A helix rich in glycine and alanine offers a binder few side chains to grip, and a strand beside it presents polar groups that water already satisfies. That is the problem posed by this site on the BON domain of DR_0888, an uncharacterized protein from Deinococcus radiodurans.

The target sequence: FGKSTADRVKDAFKANPVLAPLGLEVQESRGTVKVTGEVARQSQIGLINAVAGGINGVKNIDVSGVTVLQ

The starting binder, a nanobody: EVQLVESGGGVVQPGGSLRLSCAASGFTFSDHSMYWYRQAAGIERELIASIDTDGDTAYVKSVKGRFTISRDNSENTMYLQMNSLRAEDTGLYYCAKFPDTDKDYGNQKRLEDAYWGQGTLVTVSS

The two are predicted to dock like this:
Amino acid sequence: FGKSTADRVKDAFKANPVLAPLGLEVQESRGTVKVTGEVARQSQIGLINAVAGGINGVKNIDVSGVTVLQ
Amino acid sequence: EVQLVESGGGVVQPGGSLRLSCAASGFTFSDHSMYWYRQAAGIERELIASIDTDGDTAYVKSVKGRFTISRDNSENTMYLQMNSLRAEDTGLYYCAKFPDTDKDYGNQKRLEDAYWGQGTLVTVSS
């Protein structure tokens, strides 16, 4: 049982200098990854989806808990 | 029908350069963020670069400063300029788009909804 899907998503966020400073929270259940936190612009929500979507075991990505500041 | 066709891969020595292209059709290219992924043997696909509809870019740490993503909306084409190539850059490079536009947010989204090209192979060897 290696690293969890949530942990692998978090690691992928840390590898991305745009996302790493945002301190996004990640939870996973049954292949759905829920991300919560704040981003500076709308396109960063797309980036979250693209990064998390590359991780094996992610079937759905729920970004409803991510808000765009300002 | 959505089509993404990557090209520009090849064999280069360490320190060399390649320019990859992703020709897109079947959707309104200018409404979508576009993404480059790479996959080495036995490894998950890794998002390495992205460009949004306003031209803002993001890169993974391992390529930042060496790779440049760009887009030409009049040609429906995205590019990846790859400089200072290293052996660890060897892999199959894919462009991708997701079904939603940059204005579609929230309750997004599933890996199986992404559209991928067939990939273009980059080999960096001495």
């Amino acid at each position: 049982f290696g690293k969890s899907t949530a942990d692998r998503v978090k690691d992928a966020f840390k590898a991305n200098p745009v996302l790493a400073p945002l301190g996004l929270e990640v939870q996973e259940s049954r292949g759905t990854v829920k991300v919560t936190g704040e981003v500076a612009r709308q396109s960063q929500i797309g980036l979250i989806n693209a990064v998390a979507g590359g991780i094996n075991g992610v079937k759905n990505i729920d970004v409803s808990g991510v808000t765009v500041l300002q | 029908e959505v089509q993404l066709v990557e090209s520009g891969g090849g064999v280069v020595q360490p320190g060399g350069s390649l320019r990859l292209s992703c020709a897109a059709s079947g959707f309104t290219f200018s409404d979508h963020s576009m993404y480059w992924y790479r996959q080495a043997a036995g490894i998950e696909r890794e998002l390495i670069a992205s460009i949004d509809t306003d031209g803002d870019t993001a890169y993974v740490k391992s390529v930042k400063g060496r790779f440049t993503i760009s887009r030409d909306n009049s040609e429906n084409t995205m590019y990846l300029q790859m400089n200072s190539l290293r052996a660890e850059d060897t892999g199959l490079y894919y462009c991708a788009k997701f079904p939603d536009t940059d204005k579609d947010y929230g309750n997004q989204k599933r890996l199986e909804d992404a559209y991928w090209g067939q990939g273009t192979l980059v080999t960096v060897s001495s």

All structures and effects here are computed, and none is confirmed by experiment. Numbering runs sequentially along each chain, without an antibody scheme.

At the start, the binder's Y35, L47 and F98 gather around the target's helical A50, while its CDR3 loop reaches the strand at target I61. Each variant is built on the running best and compared with it.

The first variant changes Q to I at position 108 and R to N at position 110, both in CDR3. Q108 only grazes target I61, D62 and V63, as R110 does K59 and N60. The pair is predicted to enhance affinity and becomes the running best. I108 rests against target D62 while N110 stays peripheral, so better packing may contribute, though neither edit is isolated.

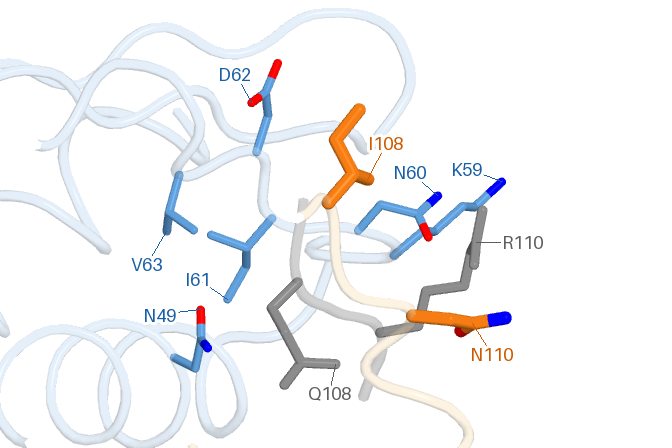
Q to I at 108 and R to N at 110 near target K59 to V63, with old side chains gray, new ones orange and target residues blue. These views use one predicted model apiece and draw its polar contacts as dashes; some don't hold up in repeat predictions, and the text doesn't count them.

Next come F to L at position 98 and L to V at position 111. In CDR3, F98 touches target A50, and L111 lies against G53, V58 and I61. Once both edits are in, affinity is expected to be higher, and both carry forward. L98 reaches target N49 as well as A50, and V111 adds packing against K59 while keeping a backbone hydrogen bond to it. Leucine may follow the helix surface better than a rigid ring.

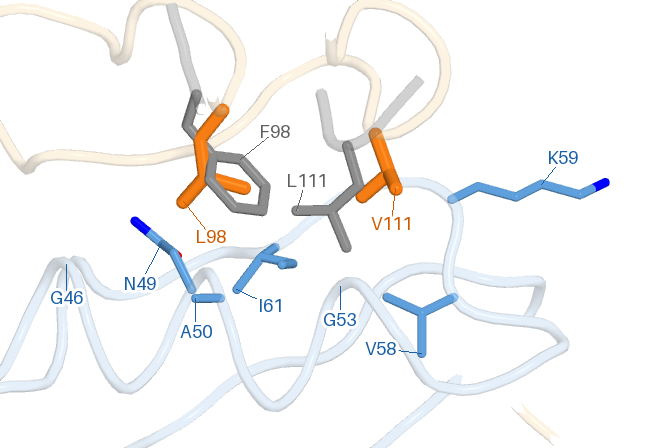
F to L at 98 and L to V at 111, with target N49, A50, G53 and K59.

Another CDR3 variant changes Y to D at position 105 and N to Y at position 107. Y105 leans on target S64, while N107 touches D62 and hydrogen-bonds to the backbone of V63 and S64. The modelled association seems to deteriorate, so neither edit stays. D105 has no lasting contact, and Y107 turns toward target T32 and N60 to D62, which apparently fails to compensate.

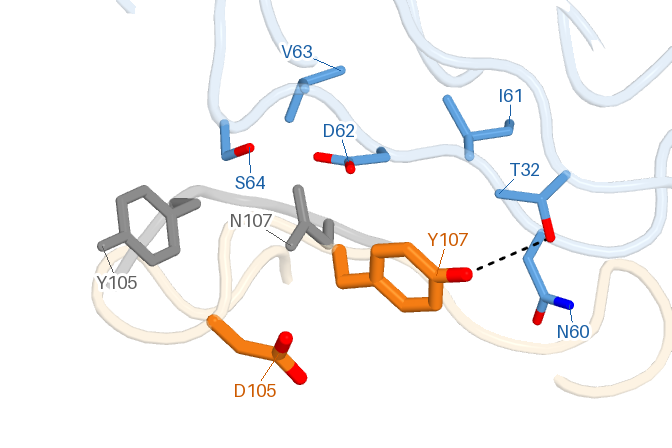
Y to D at 105 and N to Y at 107, with target T32, D62, V63 and S64.

A to H at position 58, in CDR2, comes with I to Y at position 108. A58 sits against target V18 and L47, and I108 now touches N49 and I61, pairing with the latter's backbone. In predicted binding, this variant is severely impaired. H58 keeps the same neighbors, but Y108 shifts to target T32, N60 and D62 and loses the backbone pairing. Either larger side chain could be disturbing the fit.

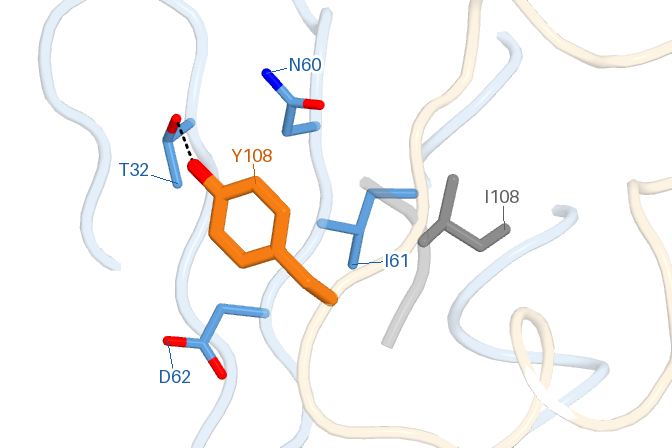
I to Y at 108 near target T32, N60 and D62, with the old binder laid onto the new pose.

CDR2's D52 hydrogen-bonds to target S43 on the helix. The edit modelled here is D to Y at position 52, and it appears to impair binding. Tyrosine still touches S43 but loses the hydrogen bond, suggesting that a short acceptor suits this serine better than a bulky ring.

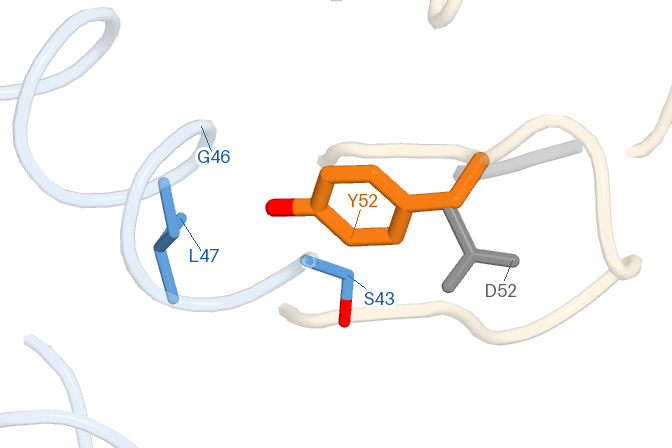
D to Y at 52, with target S43, G46 and L47.

V to L at position 111 lengthens a side chain lying against target G53, V58, K59 and I61. By prediction, this likely leaves complex formation about the same, and valine stays. Leucine keeps those contacts and the backbone bond to K59, so the spot seems to accept either. That also points to position 98 as the source of the earlier paired gain.

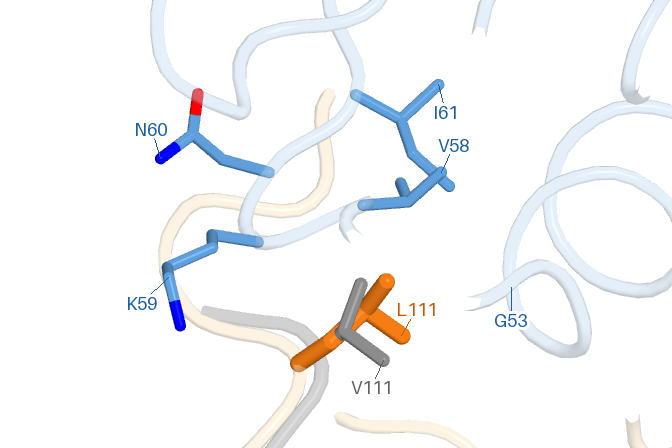
V to L at 111, with target G53, V58, K59 and I61.

The next variant combines Y to L at position 35, in CDR1, with I to F at position 108. Y35 covers target A50, and I108 meets N49 and I61. The computed result is a large reduction in affinity. Both replacements keep those partners, so their own contacts do not explain it, although elsewhere binder D52 lets go of target S43.

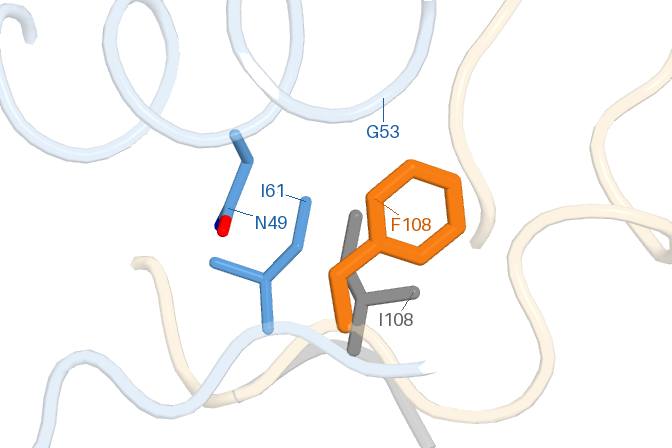
I to F at 108, with target N49, G53 and I61.

K to L at position 109 replaces a CDR3 lysine that only brushes target K59 and N60. With leucine in place, predicted affinity is higher, giving a new running best. L109 packs against target N49 and makes a backbone hydrogen bond with I61, while binder I108 moves onto target N60 and D62. A nonpolar side chain here plausibly settles on the helix and steadies the backbone against the strand.

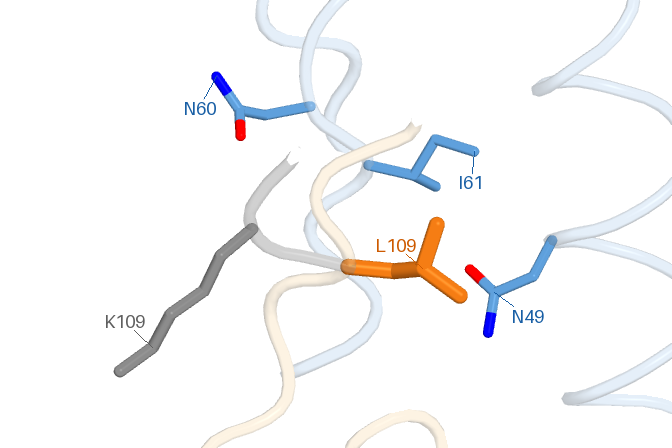
K to L at 109, with target N49, N60 and I61.

From there, I to W at position 108 is paired with V to L at position 111. I108 lies over target N60 and D62, and V111 over the patch around V58. The predicted association seems to weaken. W108 adds contact with target T32 and a hydrogen bond to N60, but binder Y35 loses target G46 and binder D56 loses its salt bridge to target R41. The large ring may gain locally at the expense of the overall fit.

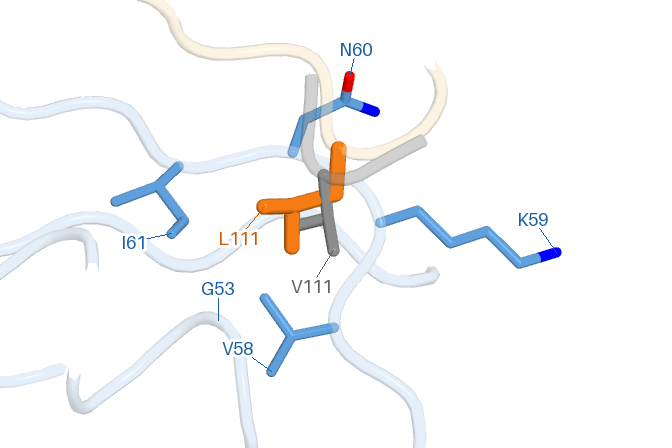
V to L at 111, beside target V58, K59, N60 and I61.

Another variant changes D to E at position 56 and L to W at position 109. CDR2's D56 forms the salt bridge with target R41, and L109 rests on N49. Computed binding is essentially unchanged, and the running best stands. E56 keeps the salt bridge and W109 keeps both packing and backbone pairing, suggesting that each position has room for a larger residue of similar character.

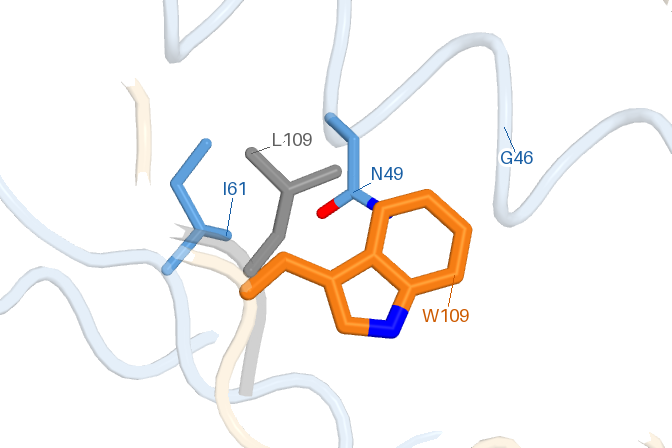
L to W at 109, with target G46, N49 and I61.

I to Q at position 108 now accompanies V to L at position 111, replacing the residues over target N60 and D62 and around V58, respectively. As modelled, the pair appears to impair binding. Q108 retains only D62, and binder Y35 and D52 lose hydrogen bonds to the helix. Since leucine at 111 was neutral alone in an earlier background, glutamine is the likelier cause.

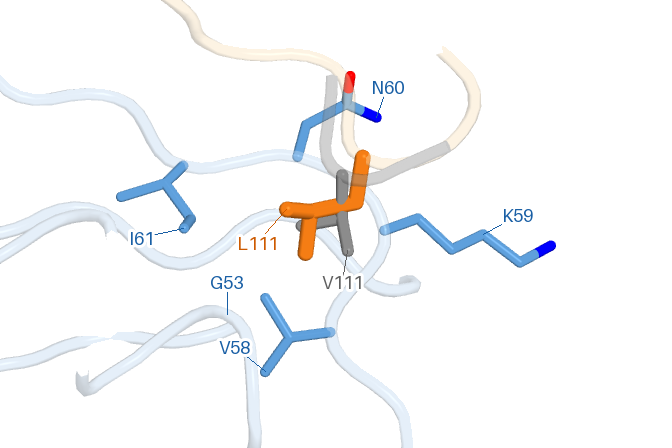
V to L at 111, among target G53, V58, K59 and I61.

N to T at position 110 alters a residue that hardly meets target K59 and N60. The prediction is that this strongly disfavors complex formation. T110 actually gains a hydrogen bond to N60, while binder N107 loses its backbone bond to target V63. The local contacts do not explain so large a drop, though threonine's branching near the backbone might reshape the loop.

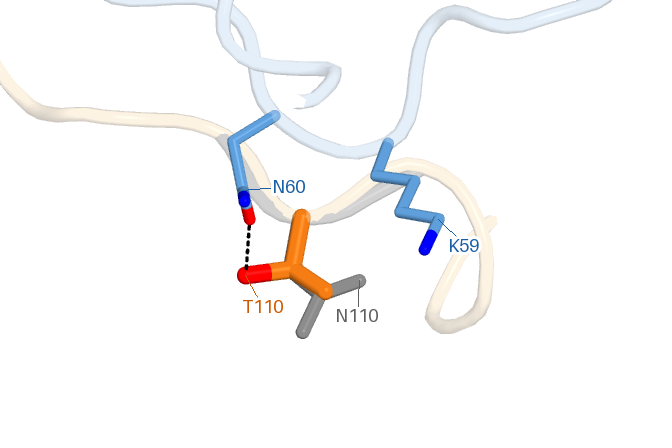
N to T at 110, with target K59 and N60.

A to D at position 58 comes with N to P at position 110. A58 touches target V18 and L47, and N110 skims K59 and N60. This variant is predicted to reduce affinity. D58 hydrogen-bonds to target N16 but leaves V18, and P110 remains peripheral. A charge beside nonpolar residues could be costly, as could proline's constraint on the backbone.

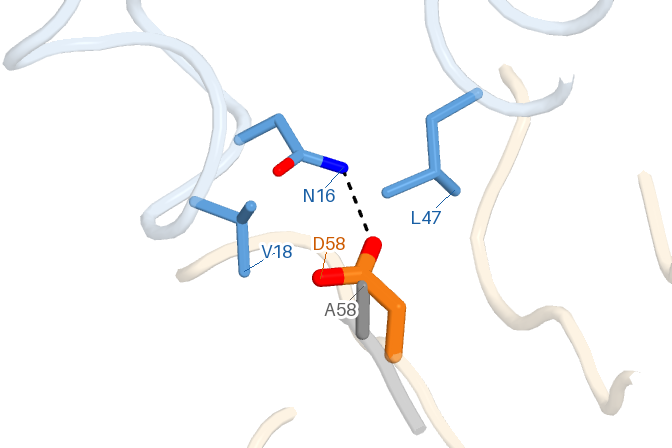
A to D at 58, with target N16, V18 and L47.

Next are L to I at position 98 and V to L at position 111. L98 spans target N49 and A50, and V111 occupies the patch around V58. With both edits in, affinity is expected to be far lower. L111 keeps valine's contacts, but I98 loses N49, and binder Y35 and Y37 lose contacts along the helix. Because leucine and isoleucine are isomers, shape probably matters more here than hydrophobicity alone.

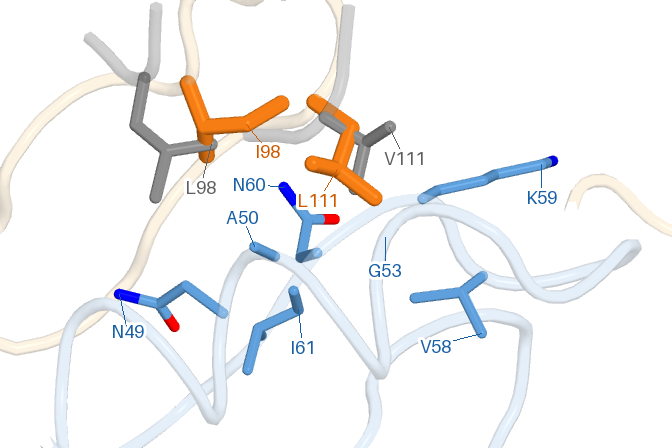
L to I at 98 and V to L at 111, with target N49, A50, V58 and I61.

Within CDR3, T to Y at position 101 joins N to G at position 107. T101 has no stable partner, while N107 touches target V63 and pairs with its backbone. The modelled association seems to hold, and the running best stays as it is. Y101 only skirts target Q42, I45 and N49. G107 keeps the backbone bond, suggesting that the asparagine side chain is dispensable.

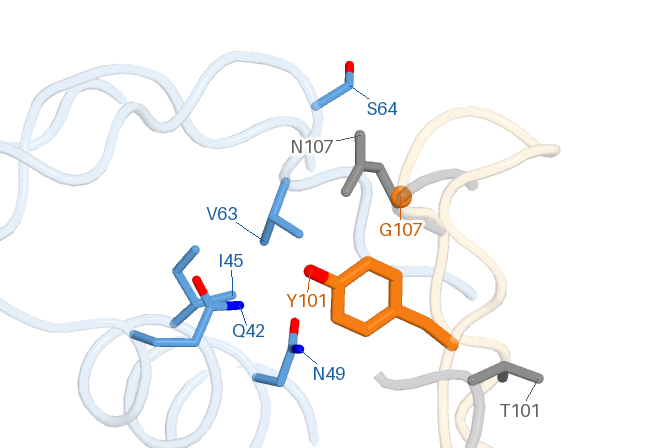
T to Y at 101 and N to G at 107, with target Q42, I45, N49 and V63.

N to G at position 107 is also tried with L to F at position 109. N107 lies along target V63, and L109 touches N49 while pairing with I61. Predicted binding is slightly improved, and both edits are kept. Both backbone bonds persist, and F109 packs against target I61 as well as N49, though binder V111 gives up its I61 contact. The ring may bridge helix and strand a little better, but its effect is not isolated.

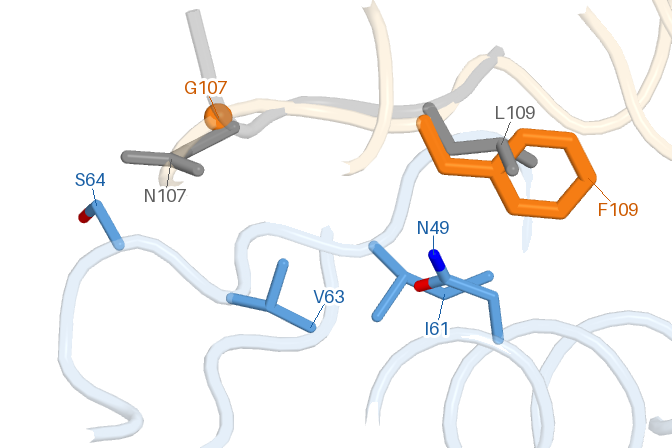
N to G at 107 and L to F at 109, with target N49, I61, V63 and S64.

That variant is the overall best, predicted to bind far better than the start, with a confidently modelled interface. It carries L98, G107, I108, F109, N110 and V111, all in CDR3.

Its sequence: EVQLVESGGGVVQPGGSLRLSCAASGFTFSDHSMYWYRQAAGIERELIASIDTDGDTAYVKSVKGRFTISRDNSENTMYLQMNSLRAEDTGLYYCAKLPDTDKDYGGIFNVEDAYWGQGTLVTVSS

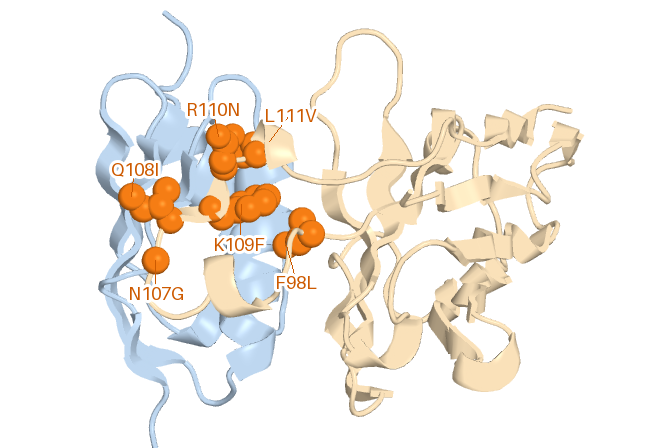
The whole final complex, with the target pale blue, the binder pale orange and side chains that differ from the start as orange spheres.

The predictions favor a binder that covers the target's helix with well-fitted nonpolar side chains while its CDR3 backbone, at 107, 109 and 111, pairs with target V63, I61 and K59. Around target A50, that means leucine at 98, supported by the binder's Y35, Y37 and L47. Along the strand, it means isoleucine at 108, a hydrophobic residue such as phenylalanine or leucine at 109, asparagine at 110, and valine or leucine at 111, with glycine sufficient at 107. At the rim, the favored designs keep aspartate at 52 for target S43, an acid at 56 for target R41, alanine at 58 against target V18 and L47, and the unvaried E44 for target R8.

The predictions argue most directly against tyrosine at 52, lysine at 109 and threonine at 110. From paired edits, they also caution against phenylalanine or isoleucine at 98, aromatics or glutamine at 108 and, less certainly, bulk or charge at 58. On this surface, a new side-chain hydrogen bond seems worth little when it comes with lost contacts elsewhere.